The target is a putative PIN family toxin from a Bacteroidota toxin-antitoxin system: MENRVVIDTNVMISFLIGKRLRRLKDKLSDSSIKLVVTDQLIKEFRIVTARPKFKKYFNKPDVDEFIKLISIIGLFYHVHDEPNVCRDPKDNFLLSLSEAGNADFLVTGDKDLLELNEYKGTNIILPSEFERLL

The starting design is an 87-residue minibinder: NERILTIRIKEKNKSPAIKLAVKIAKIIISNAKDITDPEESYKRFVEAAKLLIEDIKAEPKKYKGLKIHLSYKFKGKKEIFEVDINN

The predicted pose of the binder on its target:
């Protein structure tokens, strides 16, 4: 059984720093987890990983290699409409992506998203809860 | 009007690298079928297949004995990505 998952950028960065990369790659490679993405999320990931506080954890070839993997095996969707559910437009963007991709899970540490508990069939869970799927 | 996706794989070796490349090739085809918009499906297939095939070509010792053929045809557009790491 596959799980379709949206992972917010900060959570993804914490997994890569925290040495959870191998487990995630294994699940992506055997299709037990499918990463739901859009071009905007990939662009955000590149921008954030280039910030000075993260450059000591990542070099450009490592970031490029991971983005290449996502570009090969990710499920890409366009975000058309954003709901007015959360105060932060970035949170509403994640909800729209989750809906477009029929995500089973949205993985985030954001309290506003977590307070929703679910959105149109997507369960909104903590990174620690997602780790139990790895 | 219909998209036609073809995958053909021959593997003389079953190293971990070859097994992973085969799984990824199958994911490329599956994802191209899952994307509703044919133009987006075509675009994502071309990008993904190119990256995979180029990686295999860059490391012939790692992928010795692997042959992969991936193709996508839609509305008269046809793209083929293939590699044959012989021996």
């Amino acid at each position: 059984m596959e799980n379709r998952v949206v992972i917010d950028t900060n959570v993804m960065i914490s997994f890569l720093i925290g040495k959870r990369l191998r487990r995630l790659k294994d699940k992506l490679s055997d299709s037990s987890i499918k990463l739901v993405v859009t071009d905007q999320l990939i662009k955000e990931f590149r921008i954030v990983t280039a910030r000075p506080k993260f450059k000591k954890y990542f070099n450009k070839p490592d970031v490029d290699e991971f983005i290449k993997l996502i570009s090969i095996i990710g499920l890409f969707y366009h975000v058309h409409d954003e709901p007015n559910v959360c105060r932060d437009p970035k949170d509403n963007f994640l909800l729209s992506l989750s809906e477009a991709g029929n995500a089973d899970f949205l993985v985030t540490g954001d309290k506003d998203l977590l307070e929703l508990n679910e959105y149109k069939g997507t369960n909104i869970i903590l990174p620690s809860e997602f780790e139990r799927l790895l | 009007n219909e998209r036609i996706l073809t995958i053909r794989i021959k593997e003389k070796n079953k190293s971990p690298a070859i097994k992973l490349a085969v799984k990824i090739a199958k994911i490329i085809i599956s994802n191209a079928k899952d994307i509703t918009d044919p133009e987006e499906s075509y675009k994502r297939f071309v990008e993904a297949a190119k990256l995979l095939i180029e990686d295999i070509k860059a490391e012939p010792k790692k992928y010795k004995g692997l042959k992969i053929h991936l193709s996508y045809k839609f509305k008269g557009k046809k793209e083929i990505f293939e590699v044959d790491i012989n021996n």

The site centres on the target's helical I72 and I73 and the strand residues L75 and F76, a hydrophobic patch bordered by polar side chains. From the binder's first helix, I24, I27 and I28 cover the two isoleucines, while N31 makes hydrogen bonds nearby. From its second helix, A48 and L51 meet target I72, and R44 and D55 form salt bridges with target D39 and K68, respectively. The structures and binding effects described here, however plausible, are computed rather than measured.

Each design is compared with the working design, the best one so far. We begin with K43R, at a second-helix lysine that has no steady contact with the target. How does it affect affinity?

Result: No discernible effect is predicted, and K43 stays. The arginine only grazes target H78, probably too lightly to matter.

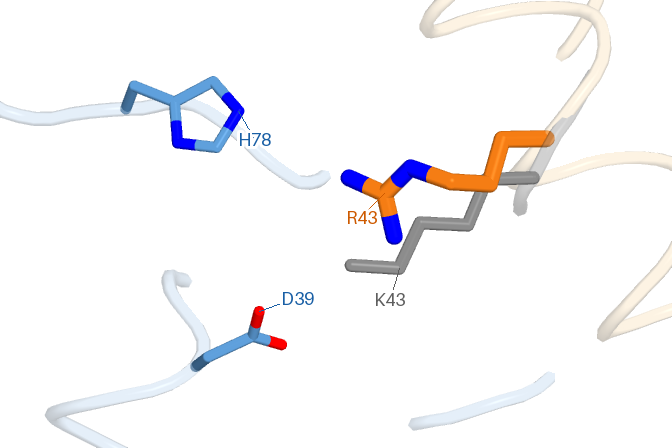
K43R near target D39 and H78, with the old side chain gray, the new one orange and target residues blue. Only one of the repeated predictions is pictured each time, with dashes for its possible hydrogen bonds; the text counts only contacts that most of the models share.

D34E lengthens a first-helix aspartate that just brushes the target's K34. Should we worry about binding?

Result: No, predicted binding improves greatly, and D34E enters the working design. The glutamate forms salt bridges with target R4 and K34 and rests against L75. One extra methylene seems to bring the charge within reach of its partners, outweighing any repulsion from the target's nearby E2.

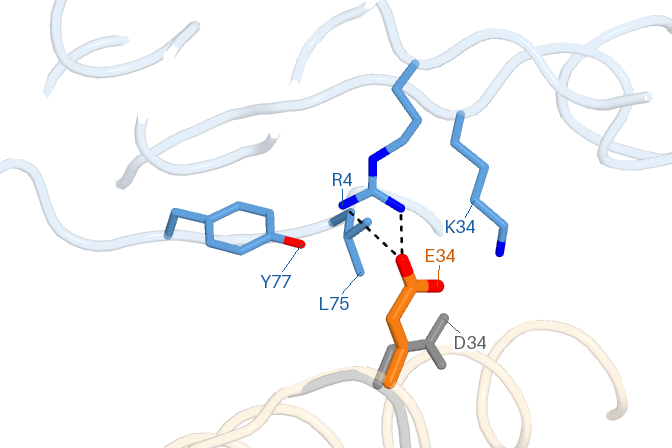
D34E with target R4, K34, L75 and Y77.

E34W replaces that glutamate, with its salt bridges and its contact with target L75, by tryptophan. What would you anticipate?

Result: A large decline in predicted binding, so E34 stays. The binder cannot be placed on the target with confidence, leaving no new contacts to read. A bulky, neutral ring is plausibly a poor substitute for an acid facing two positive charges.

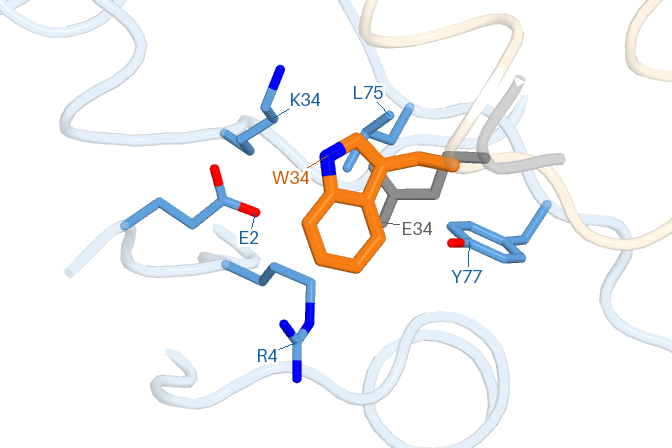
E34W with target E2, R4, K34, L75 and Y77.

A48T enlarges a second-helix alanine that sits against target I72. How does binding shift, if at all?

Result: It shifts sharply downward in the prediction, and A48 is kept. Threonine still touches target I72. Elsewhere, binder I24 gains contact with target L69, and binder E40 stops packing against target H78. These changes suggest that the branched side chain fits poorly and nudges the whole binder.

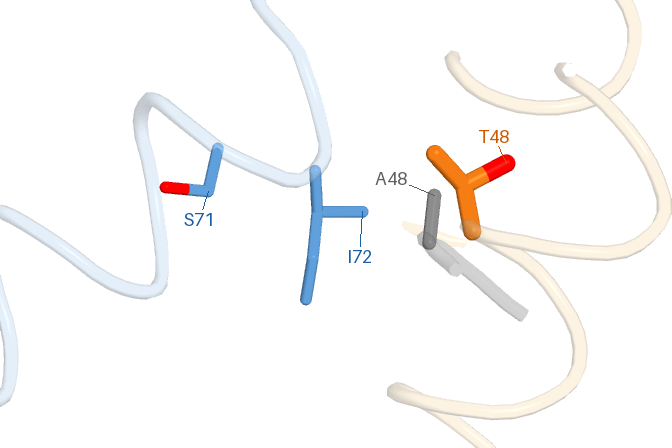
A48T beside target S71 and I72.

E34K reverses the charge of the binder glutamate that pairs with target R4 and K34. What happens to binding?

Result: It is predicted to go down, and the edit is dropped. The new lysine forms a salt bridge with target E2, but it lies close to the target's positive R4 and K34 and no longer touches L75. The new pairing apparently cannot repay those costs.

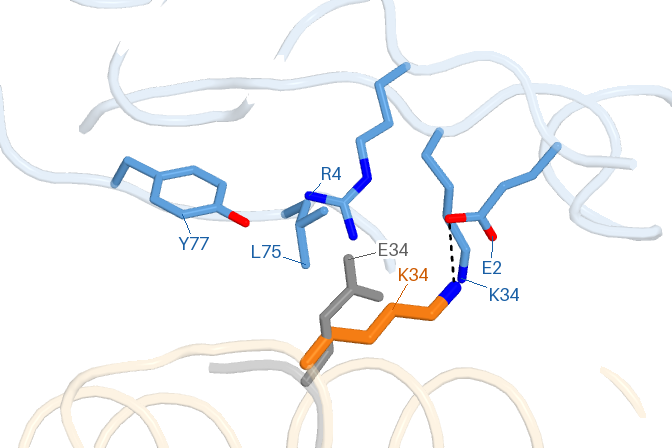
Binder edit E34K among target E2, R4, K34, L75 and Y77.

K23R changes a first-helix lysine that lightly touches target S29. What is the effect on affinity?

Result: Computed affinity is about the same, so K23 remains. Arginine hydrogen-bonds to the backbone of target S29 and lies against D30. Such contacts at an interface's edge may gain little, since they compete with water and restrain a flexible side chain.

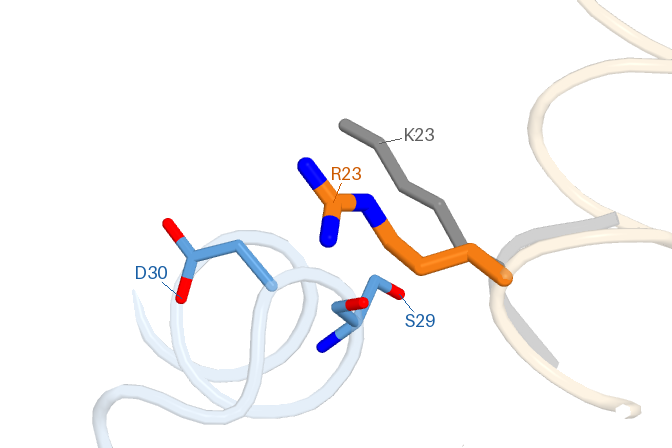
K23R near target S29 and D30.

N31L puts leucine in place of a first-helix asparagine that hydrogen-bonds to target K34 and the backbone of I73 and G74, and also touches L75. Is there cause for concern?

Result: Yes, binding is predicted to worsen greatly, and N31 stays. No reliable bound arrangement emerges. Leucine is close to asparagine in size, but its side chain cannot form hydrogen bonds, so losing them is the likely cause.

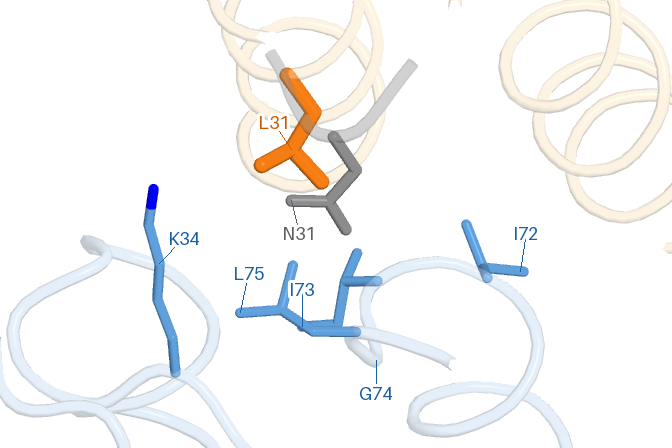
N31L with target K34, I72, I73, G74 and L75.

I27T makes a first-helix isoleucine, which rests on target S29 and I73, smaller and more polar. What outcome would you expect?

Result: A steep decline in modelled binding, so I27 is kept. Threonine still touches target I73 and adds a hydrogen bond to S31, but loses the contact with S29. The new bond seems a poor trade for isoleucine's larger nonpolar surface.

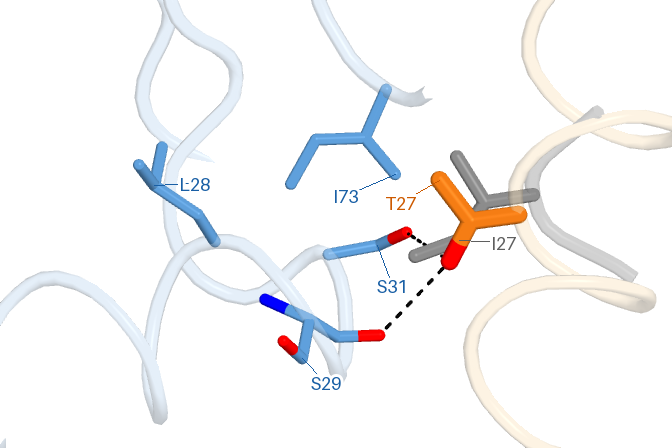
I27T with target L28, S29, S31 and I73.

E40F places phenylalanine on the second helix, where glutamate leans on target H78 and hydrogen-bonds to it. Which way does binding move, if either?

Result: Predicted binding moves up, and E40F joins D34E in the working design. The ring lies against target F76, Y77 and H78. Broad contact with this aromatic stretch is probably worth more than the hydrogen bond given up.

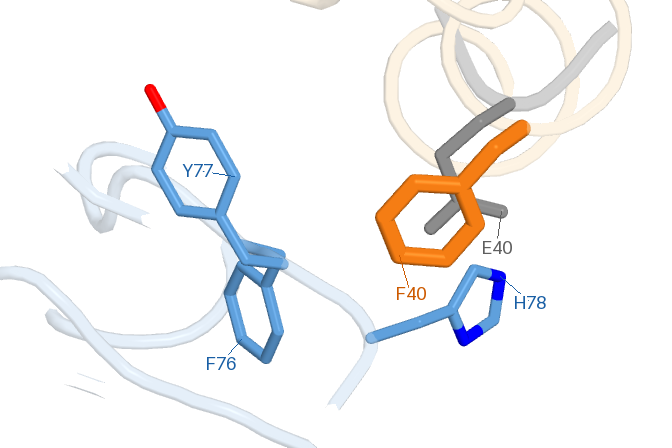
E40F beside target F76, Y77 and H78.

K23R returns, now in the design carrying F40, where the lysine skims target S29 and D30. What happens to binding this time?

Result: It is predicted to stay put, and the lysine is retained. Arginine makes only the same faint contacts. Its earlier backbone hydrogen bond does not recur, which suggests that bond was marginal.

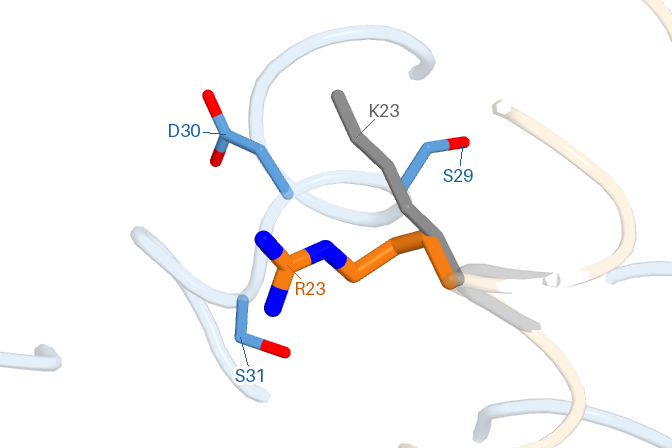
K23R near target S29, D30 and S31.

L51M swaps a second-helix leucine, packed against target K68 and I72, for the more flexible methionine. How does affinity respond?

Result: There is no clear change in predicted affinity, and L51 stays. Methionine keeps the contact with target I72 and trades K68 for S71. Either hydrophobic side chain appears to cover this spot adequately.

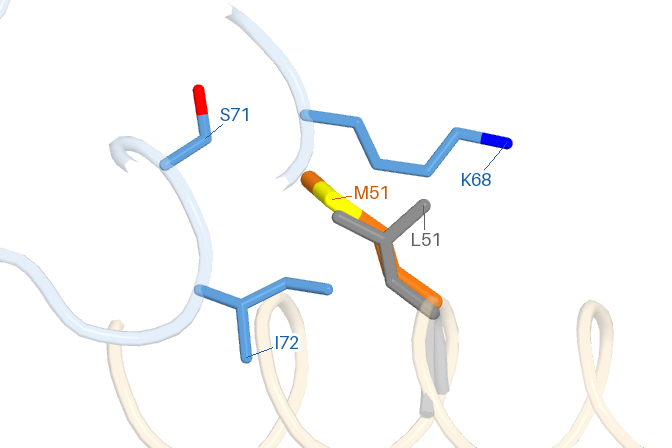
L51M with target K68, S71 and I72.

I9L alters a residue in the binder's first strand that makes no lasting contact with the target. Should we fear for binding?

Result: No, the prediction leaves binding about where it was, and I9 remains. Leucine does not engage the target either, and the binder's fold presumably accepts both isomers.

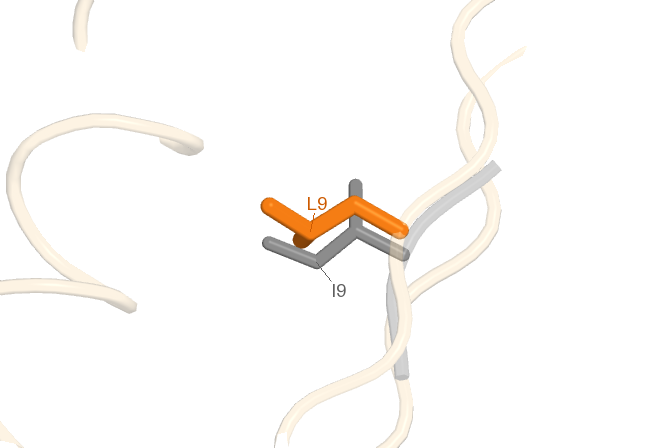
I9L, with no target residue close enough to be drawn.

E34F puts phenylalanine in place of the glutamate, which in the current working design pairs with target R4, touches L75 and sits near E2. What would you expect?

Result: A large drop in computed binding, so E34 is kept. The ring lies against target R4, but the salt bridge and the L75 contact are gone. Together with the aspartate, tryptophan and lysine designs, this suggests the position needs both negative charge and enough reach.

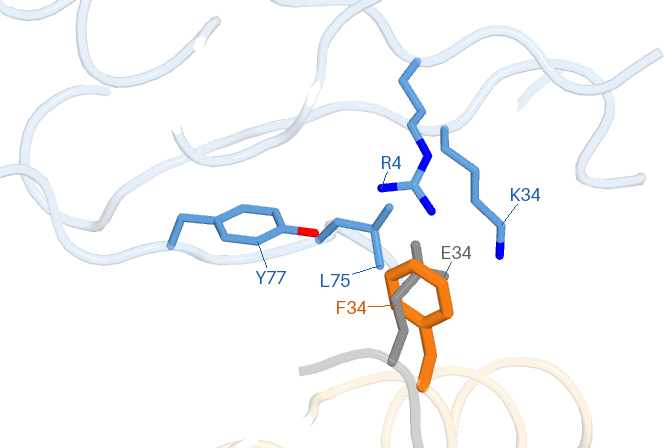
E34F with target R4, K34, L75 and Y77.

N31M tries methionine at the asparagine that hydrogen-bonds to target K34 and the backbone of I73 and G74. Does binding shift?

Result: It shifts far downward in the prediction, and N31 remains. As with leucine, the binder's placement is uncertain. A branched and a flexible hydrophobe both fare badly, which points to the polar amide as the feature that matters.

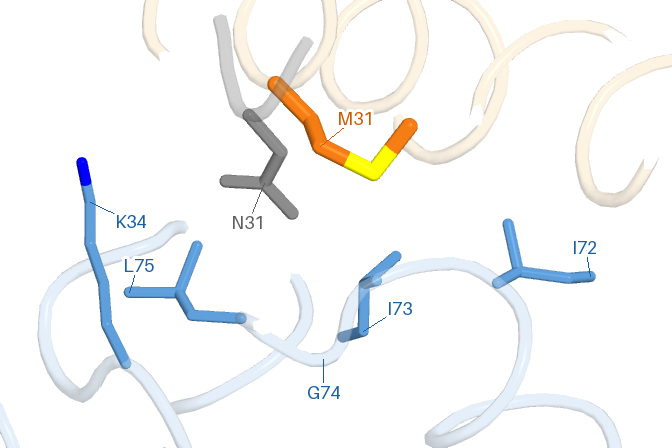
N31M with target K34, I72, I73, G74 and L75.

I24Y introduces tyrosine on the first helix, where isoleucine touches target I73. What becomes of binding?

Result: It is predicted to go up, and I24Y is carried forward with D34E/E40F. Tyrosine keeps the contact with target I73 and also reaches S29 and L69. The larger side chain probably covers surface that isoleucine leaves open.

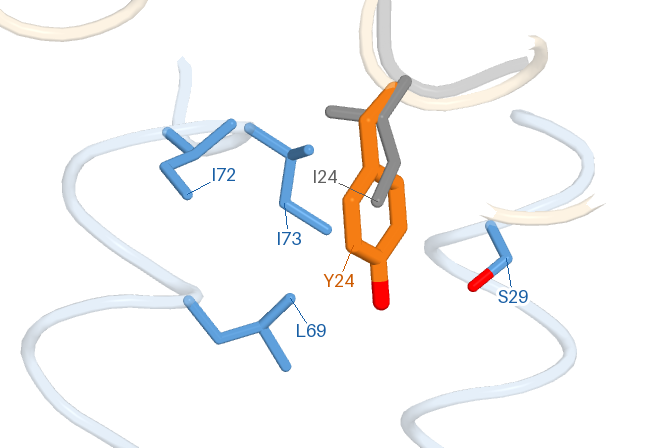
I24Y with target S29, L69, I72 and I73.

V46I adds one carbon to a second-helix valine that has no consistent target contact. What does it do to affinity?

Result: Predicted affinity is essentially unchanged, and V46 stays. Isoleucine also finds no steady partner on the target, so the interface probably feels little of the edit.

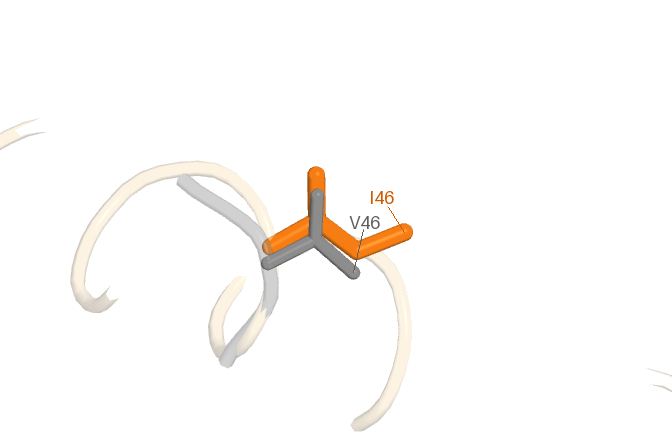
V46I, with no target residue near enough to show.

R44V shortens the second-helix arginine that forms a salt bridge with target D39 and lies against F76. Is binding at risk?

Result: Yes, it is predicted to become much weaker, and R44 is kept. Valine still touches target F76, and binder Y24 gains a hydrogen bond to target S29. Neither appears to make up for the missing salt bridge.

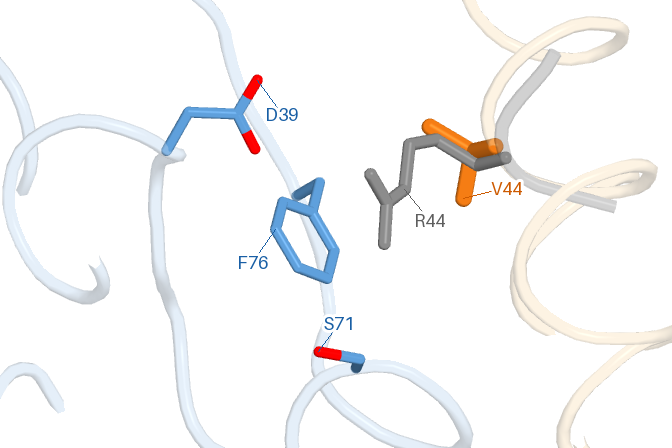
R44V with target D39, S71 and F76.

I28R brings a long, charged side chain to the first helix, where isoleucine sits against target I72. What outcome would you anticipate?

Result: A large decline in predicted binding, so I28 stays. Arginine still touches target I72 and hydrogen-bonds to its backbone, while binder Y24 and L52 also gain contact with that residue. The contacts alone do not explain the drop. One possibility is the cost of drawing a charge out of water onto a hydrophobic patch.

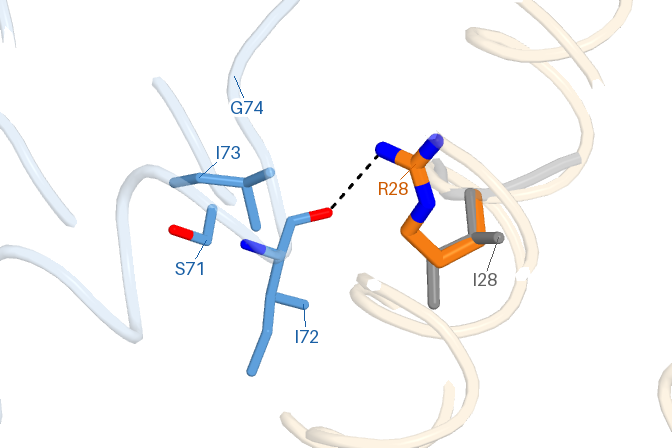
I28R with target S71, I72, I73 and G74.

R44L substitutes leucine for the arginine that pairs with target D39 and rests on F76. How does binding move, if at all?

Result: Modelled binding falls steeply, and R44 remains. The complex is too uncertain for its contacts to be read. Like valine, leucine offers nonpolar surface but no charge, which supports the inference that pairing with target D39 matters.

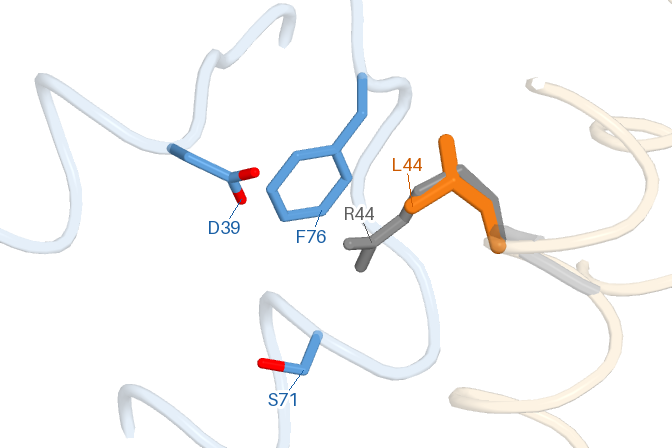
R44L laid onto the earlier design's pose, with target D39, S71 and F76.

The best design overall is I24Y/D34E/E40F, which has a confidently modelled interface and is predicted to bind far better than the start: NERILTIRIKEKNKSPAIKLAVKYAKIIISNAKEITDPEFSYKRFVEAAKLLIEDIKAEPKKYKGLKIHLSYKFKGKKEIFEVDINN

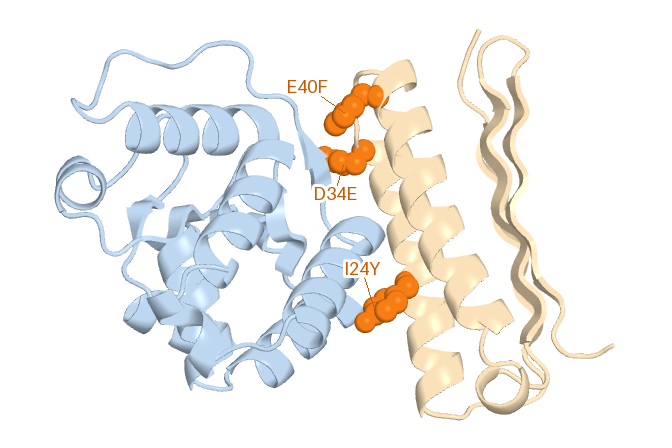
The final complex, with the target pale blue, the binder pale orange and the side chains of I24Y/D34E/E40F as orange spheres.

So what does this target want from a binder? The predictions favor close, mostly nonpolar cover for its I72 and I73, supplied by binder I27 and I28, a small A48, and leucine or methionine at 51. They also favor aromatic rings at two binder positions: Y24, spanning target S29, L69 and I73, and F40, along target F76, Y77 and H78.

Around that patch, they favor polar side chains matched to specific partners. Binder N31 hydrogen-bonds to the target's backbone and K34, binder E34 has the length and charge to pair with target R4, and binder R44 pairs with target D39. Binder D55 keeps its salt bridge with target K68, though no edit tests its worth.

Conservative swaps at binder positions 9, 23, 43 and 46 make little predicted difference. The changes the predictions advise against are threonine at 27 or 48, arginine at 28, hydrophobic replacements at 31 or 44, and a shorter acid, a positive charge or an aromatic ring at 34.